# A nanobody against the PagR repressor

An arginine on an exposed β-strand, flanked by valines, marked this site on PagR, a transcriptional repressor from Planctomycetota. Its backbone offered hydrogen bonds, while its neighbours offered a nonpolar surface. All structures and outcomes here were computed, with no measured affinity behind them.

Target sequence: MQSASKPTEQELELKVLEMAADVLKVLAHPYRLKIVELLSENRLSVGDLAEHLDLAHNAVSQHLSQMKAHGILDVVRVGRTAYYHVINPNATNVIKCIKEHGCGRKQ

Starting nanobody: QVQLVESGGGSVQAGGSLRLSCAASGTTDRLHILGWFRQAPGKEREGVAALIGSGGPAYYADSVKGRFTVSLDNAKNTVYLQMNSLKPEDTALYYCAARERSGGDLFSESSYKYWGQGTQVTVSA

A model of the two together, with the target as the first chain:
Amino acid sequence: MQSASKPTEQELELKVLEMAADVLKVLAHPYRLKIVELLSENRLSVGDLAEHLDLAHNAVSQHLSQMKAHGILDVVRVGRTAYYHVINPNATNVIKCIKEHGCGRKQ
Amino acid sequence: QVQLVESGGGSVQAGGSLRLSCAASGTTDRLHILGWFRQAPGKEREGVAALIGSGGPAYYADSVKGRFTVSLDNAKNTVYLQMNSLKPEDTALYYCAARERSGGDLFSESSYKYWGQGTQVTVSA
Repeated sequence: MQSASKPTEQELELKVLEMAADVLKVLAHPYRLKIVELLSENRLSVGDLAEHLDLAHNAVSQHLSQMKAHGILDVVRVGRTAYYHVINPNATNVIKCIKEHGCGRKQ
Repeated sequence: QVQLVESGGGSVQAGGSLRLSCAASGTTDRLHILGWFRQAPGKEREGVAALIGSGGPAYYADSVKGRFTVSLDNAKNTVYLQMNSLKPEDTALYYCAARERSGGDLFSESSYKYWGQGTQVTVSA
């Protein structure tokens, strides 16, 4: 469908696409996508995430560690409890896209 | 450089409510975590509540859970602490604090780079 507006569209530079590809590669797992969704909506500890996902603590911890190492999450400590949170807005935007459009896989 | 100015302190009877404000100015775009601390007379300063960015999760000390709520108004660069069901034990000088670090101990004073001068809250029995 043609747009009603025809501005000069800026092509994305390869550097930007490489950064986006890194985020997408890290998020290419259903559990990691679910972790982003849950952490965007809730204050969850590692134990809470393990319980919610029905995964062993070490499996959740491995996902969280990889996501943190790639700048998707960071961790804060409150007393004896660690809480992860999303620090990459692109990860949040991926979840929003999926909720709104199913990433083009509807039907 | 970031400047933090607290307001909204005062005296209230037990069971009452107060809302503290912390206006942030300067180069605030790099701030990741905004926090509230308090110091009662003769005690060490302790963390009360913290908010991770705009729209991120909020965290609370156990002593204030369910009674205090932290929030942010991005348009005004202002952090609020809504304090309900106040107790005499909540009497303290309340400080707004901010930090650039996104991880680590949330209620460690040393992790916060910017501090306000404090606003007094007094809760009478």

Numbering runs sequentially along each chain, not by an antibody scheme. The binder's CDR3 loop initially lay along the target strand from Asp74 to Val78, which includes that arginine, Arg77. CDR2 reached target Arg43, Tyr83 and His85. Each candidate was built on and compared with the best design so far, called the reference. Edited residues always belong to the binder, and their contact partners to the target.

## Ser54Arg and Pro57Phe

In CDR2, Ser54 had no steady contact and Pro57 rested against Arg43. Compared with the reference, this candidate produced looser predicted binding. It had no reliable pose, leaving it unclear whether either larger side chain, or their combination in this loop, was responsible.

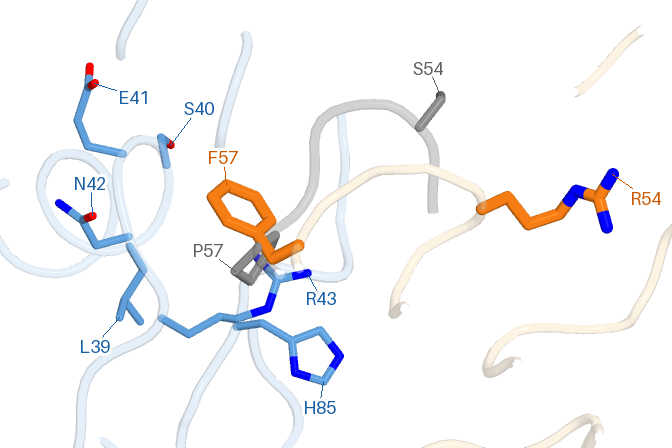
Pro57Phe and Ser54Arg near target Asn42, Arg43 and His85, with old side chains gray, new ones orange and target residues blue. Dashes in these pictures mark polar contacts in a single prediction; a bond that most other predictions lack is treated as absent in the text.

## Gly103Gln and Leu106Arg

Gly103 hydrogen-bonded to Asp74 through its backbone. Leu106 covered Val76 and Val78 and paired backbones with Arg77. The result was a large loss in computed affinity, with no dependable pose. Arginine probably suited the valines poorly, and glutamine may have restricted the loop.

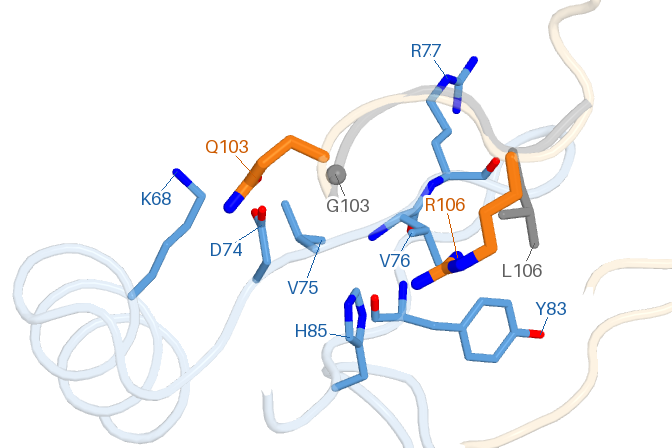
Gly103Gln and Leu106Arg overlaid on the reference pose, near target Asp74, Val76 and Arg77.

## Gly53Thr and Asp105Glu

Gly53 made no lasting contact, and Asp105 only grazed Arg77. The candidate was a stronger predicted hit and became the reference.

Thr53 stayed off the target, while Glu105 brushed Arg77 and Gly79. Ser54 gained a hydrogen bond to the Val86 backbone, and Pro57 reached Asn42. However, Ile52 left Val76, Ala58 lost its backbone hydrogen bond to Arg43, and binder Lys65 approached that like-charged arginine. CDR2 may have settled differently, but neither edit could be credited alone.

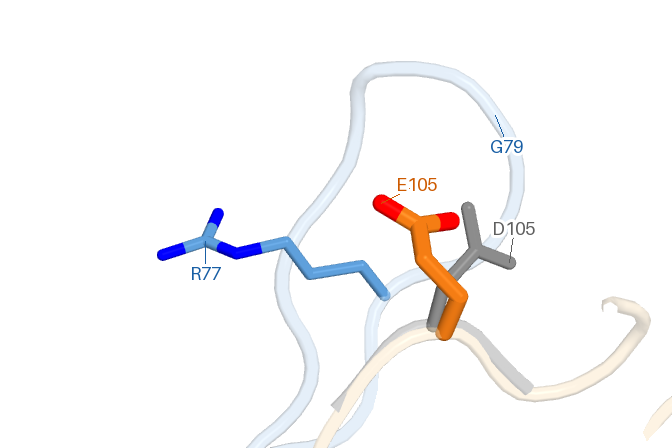
Asp105Glu beside target Arg77 and Gly79.

## Tyr59Phe, Gly104Thr and Phe107Leu

Tyr59 lay against Arg43, Val76, Val78 and Tyr83. Gly104 paired backbones with Val75 and Arg77, and Phe107 rested on Val78. These edits appeared to impair modelled binding severely, and no convincing pose emerged. Branched threonine may have distorted the backbone pairing, though the lost hydroxyl or aromatic ring could also have mattered.

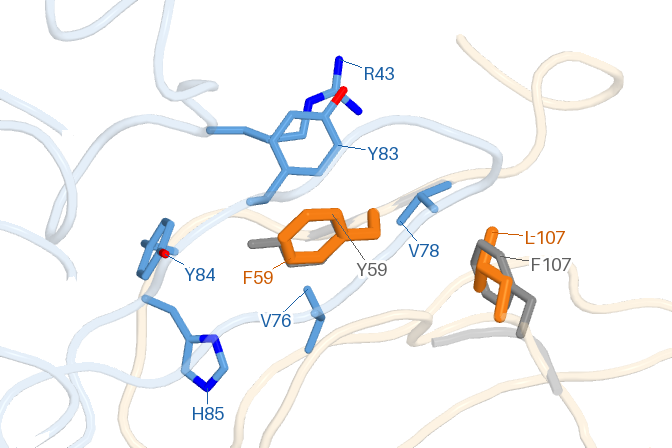
Tyr59Phe and Phe107Leu overlaid on the reference pose, near target Arg43, Val78 and Tyr83.

## Leu34Val, Glu105Asp and Phe107Leu

Leu34 in CDR1 had no steady contact, Glu105 skimmed Arg77 and Gly79, and Phe107 covered Val78. In silico, the edits lowered affinity sharply and left the placement uncertain. The starting design had docked with Asp105, so suspicion fell more on the smaller side chains at 34 and 107.

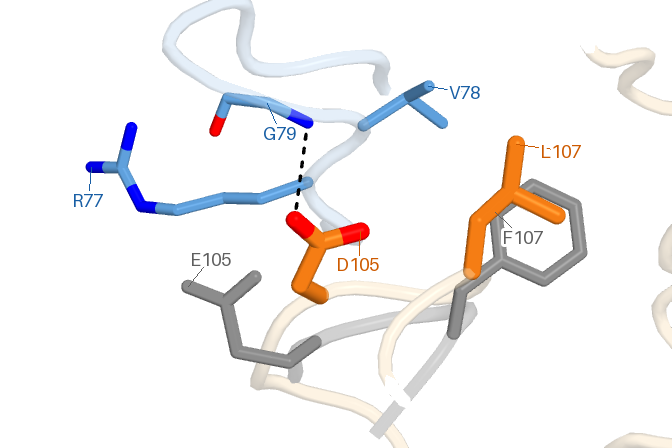
Glu105Asp and Phe107Leu near target Arg77, Val78 and Gly79.

## Ser54Val and Phe107Leu

Ser54 hydrogen-bonded to the Val86 backbone, and Phe107 contacted Val78. Against the reference, this pair gave much looser predicted binding, without a trustworthy pose. Valine lacks serine's hydroxyl, but Phe107Leu was the recurring edit in these losses, suggesting that leucine could not replace the broad ring.

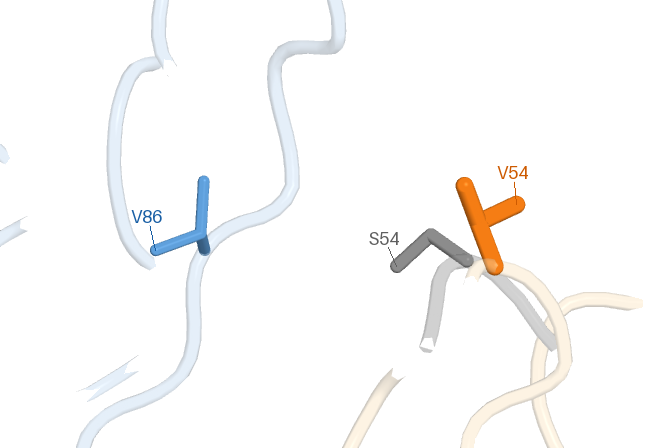
Ser54Val overlaid on the reference pose, beside target Val86.

## Ser102Asp, Leu106Gly and Phe107Trp

Ser102 hydrogen-bonded to Asp74 and, through its backbone, to His85. Leu106 and Phe107 covered the strand's valines. The candidate showed a steep loss in computed affinity and no settled pose. Plausibly, Asp102 repelled Asp74 and glycine left the valines uncovered, obscuring any effect of tryptophan.

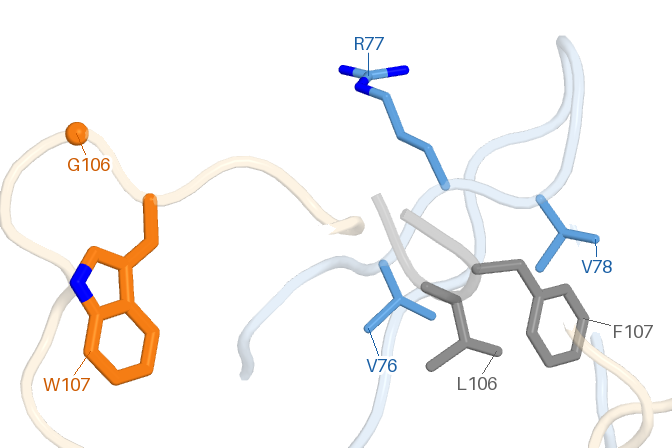
Phe107Trp and Leu106Gly overlaid on the reference pose, near target Val76, Arg77 and Val78.

## Gly56Ser, Gly104Tyr and Phe107Met

Gly56 lightly touched Ser40, Gly104 paired with the target strand, and Phe107 lay on Val78. This was a far weaker predicted hit, and it could not be placed reliably. Tyrosine may have crowded the closely paired backbones, while flexible methionine offered no flat face for Val78.

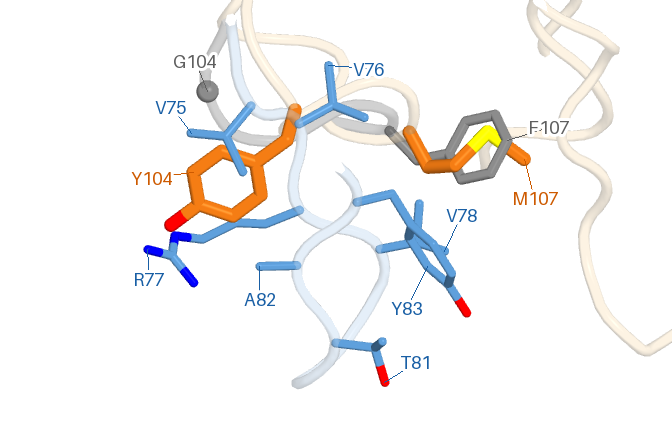
Gly104Tyr and Phe107Met overlaid on the reference pose, along target Val75 to Val78.

## Ser102Asn and Phe107Asp

Ser102 bonded with Asp74 and His85, while Phe107 shielded Val78. The pair appeared to impair predicted binding greatly, leaving no clear pose. A carboxylate is costly to bury against valine, and asparagine may not have matched serine's hydrogen-bond geometry.

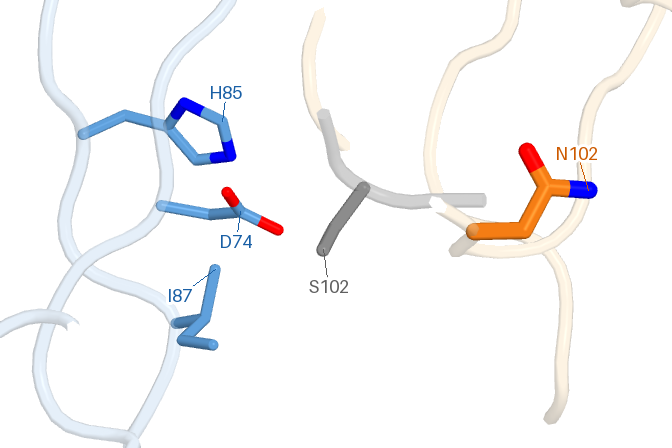
Ser102Asn overlaid on the reference pose, near target Asp74, His85 and Ile87.

## Ser102Asn, Gly103Phe and Gly104Tyr

These consecutive residues formed hydrogen bonds with Asp74, Val75, Arg77 and His85. In silico, replacing them cut affinity drastically, and no credible pose remained. Phe107 was intact here, so this small, flexible stretch probably mattered in its own right.

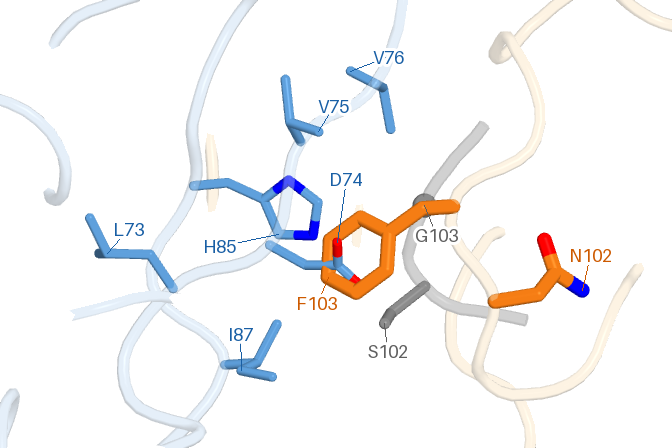
Gly103Phe and Ser102Asn overlaid on the reference pose, near target Asp74, Val75 and His85.

## Gly56Arg, Ser102Ala and Phe107His

Gly56 grazed Ser40, Ser102 bonded to Asp74 and His85, and Phe107 met Val78. Relative to the reference, predicted binding was much looser and the pose unresolved. Alanine removed the hydroxyl facing Asp74 and histidine put a polar ring beside valine. Either could have hurt, as could the bulky arginine.

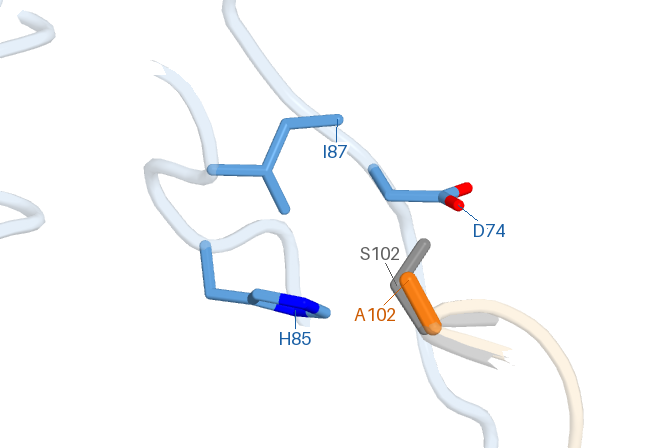
Ser102Ala overlaid on the reference pose, near target Asp74, His85 and Ile87.

## Ser54Tyr, Gly56Asn and Phe107Ile

Ser54 bonded to the Val86 backbone, Gly56 brushed Ser40, and Phe107 sat on Val78. Modelling gave a large loss in affinity and no secure placement. Isoleucine's result hinted that hydrophobicity alone was insufficient at 107, although the CDR2 edits could have contributed.

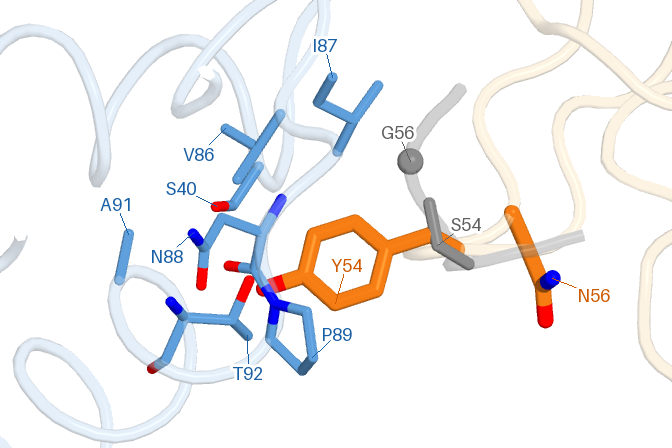
Ser54Tyr and Gly56Asn overlaid on the reference pose, near target Ser40, Val86 and Ile87.

## Gly55Asn and Pro57Phe

Gly55 had no steady contact, and Pro57 lay against Asn42 and Arg43. This candidate was a stronger predicted hit and became the reference.

Phe57 spread across Glu41, Asn42 and Arg43, while Asn55 just reached His85. Ala58 regained its hydrogen bond to Arg43 and binder Lys65 no longer sat near that arginine, although Ser54 lost its bond to Val86. The ring probably covered this target loop more fully. Pro57Phe had fared worse in the opening candidate, so its value seemed to depend on the surrounding sequence.

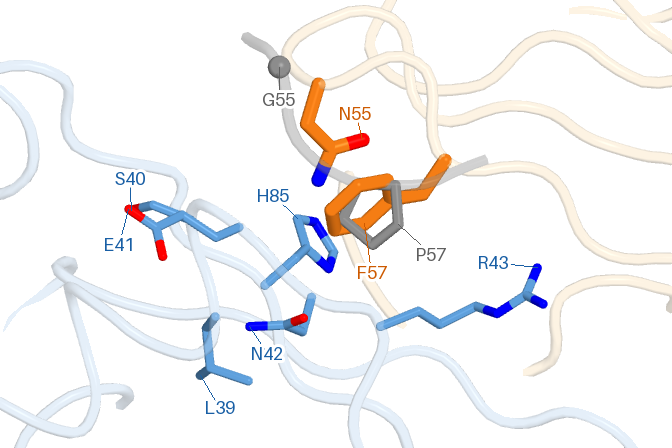
Pro57Phe and Gly55Asn near target Glu41, Asn42, Arg43 and His85.

## Ile33Leu and Ser102Met

Ile33 in CDR1 skimmed Val76, and Ser102 hydrogen-bonded to Asp74 and His85. The edits appeared to impair computed binding severely.

Leu33 kept the light contact. Met102 packed against Asp74, Val75 and His85 but made neither of serine's hydrogen bonds. Gly103 also lost its bond to Asp74, and Phe57 shifted from Glu41 and Arg43 toward His85. New hydrogen bonds from Ser54 to Val86 and Asn55 to His85 did not compensate. The likeliest cause was disruption of the polar network around Asp74.

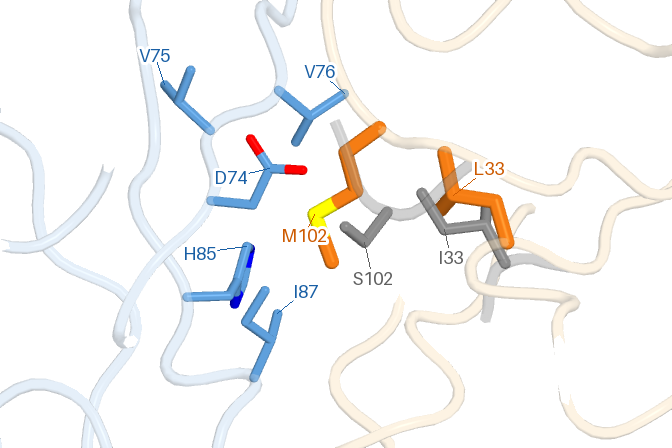
Ser102Met and Ile33Leu near target Asp74, Val75, Val76 and His85.

## Ile52Leu and Ser54Arg

Ile52 rested on His85, and Ser54 only grazed Val86. In silico, the pair left affinity about the same, so the reference stayed. Leu52 kept the His85 contact, as suited a similar nonpolar side chain. Arg54 lay against Ile87, perhaps through its aliphatic stem, without evident net benefit.

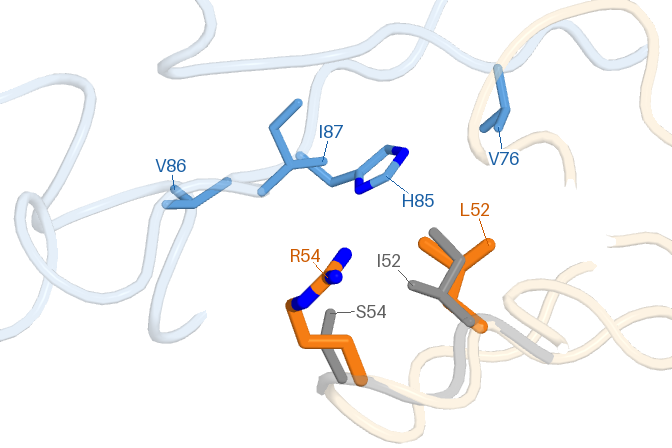
Ile52Leu and Ser54Arg near target His85, Val86 and Ile87.

## Ile52Leu, Ser54Arg and Arg99Thr

In the reference, Ile52 still met His85, Ser54 grazed Val86, and Arg99 in CDR3 lightly touched Val76. The candidate produced tighter predicted binding and became the reference.

Leu52 and Arg54 again contacted His85 and Ile87, while Thr99 had no steady contact. Only Arg99Thr distinguished this candidate from the previous one, so it earned the credit in this background. The contacts did not explain why, though removing a long, charged side chain may have helped CDR3 settle.

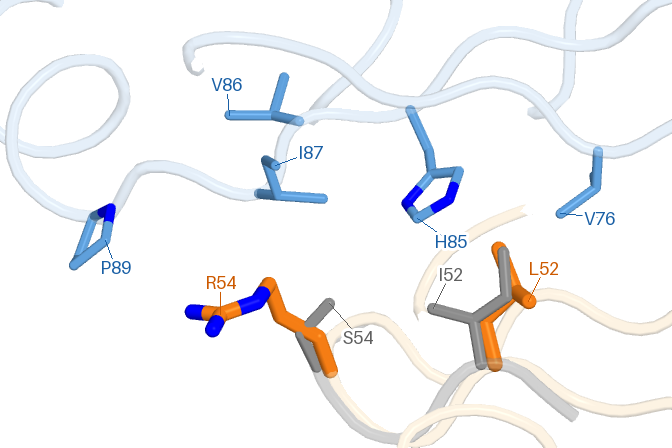
Ile52Leu and Ser54Arg near target Val76, His85 and Ile87.

## Gly103Gln and Leu106Ser

Gly103 bonded to Asp74, while Leu106 covered Val76 and Val78 and paired with Arg77. The outcome was a large loss in predicted affinity, with no reliable pose. Serine probably left the valines exposed, but Gly103Gln had also accompanied Leu106Arg, so the two positions could not be separated.

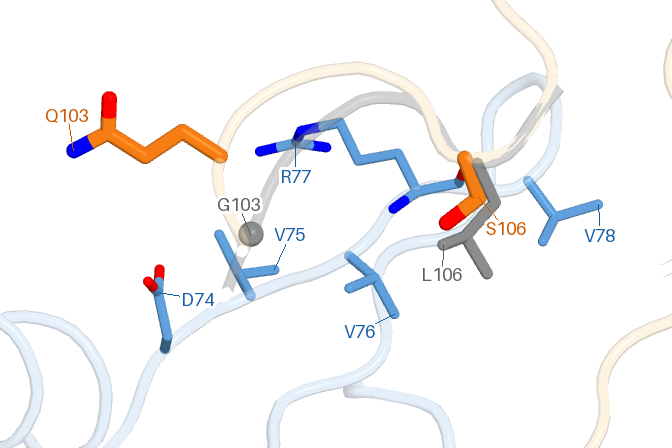
Leu106Ser and Gly103Gln overlaid on the reference pose, along target Asp74 to Val78.

## The final design

The best design carried Ile52Leu, Gly53Thr, Ser54Arg, Gly55Asn, Pro57Phe, Arg99Thr and Asp105Glu. It was predicted to bind far better than the start, with a confidently modelled interface.

Final nanobody: QVQLVESGGGSVQAGGSLRLSCAASGTTDRLHILGWFRQAPGKEREGVAALLTRNGFAYYADSVKGRFTVSLDNAKNTVYLQMNSLKPEDTALYYCAATERSGGELFSESSYKYWGQGTQVTVSA

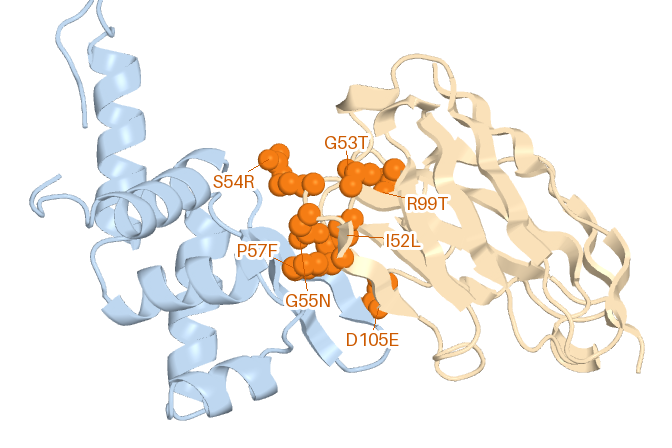
The final complex, with the target pale blue, the binder pale orange and side chains differing from the start as orange spheres.

## What this target wants from a binder

The predictions favored a CDR3 fitted closely to the target strand. That meant a small hydroxyl side chain at binder position 102 for Asp74, and glycines at 103 and 104 for backbone hydrogen bonding. Leu106 and aromatic Phe107 covered the target's valines, with acidic Glu105 against Arg77. At binder position 99, threonine was preferred to arginine.

CDR2 allowed more change. The favored arrangement put aromatic Tyr59 across target Arg43, Val76, Val78 and Tyr83, and Phe57 along Glu41 to Arg43, with Ala58's backbone bonding to Arg43. Nonpolar Leu52 met His85, and the long Arg54 side chain reached Ile87.

The predictions argued against losing Ser102's hydroxyl, adding bulk at 103 or 104, and placing small or polar side chains against the valines. Every candidate that replaced Phe107 also fared much worse. Since edits always came in groups, these cautions apply more firmly to the CDR3 segment as a whole than to any single residue.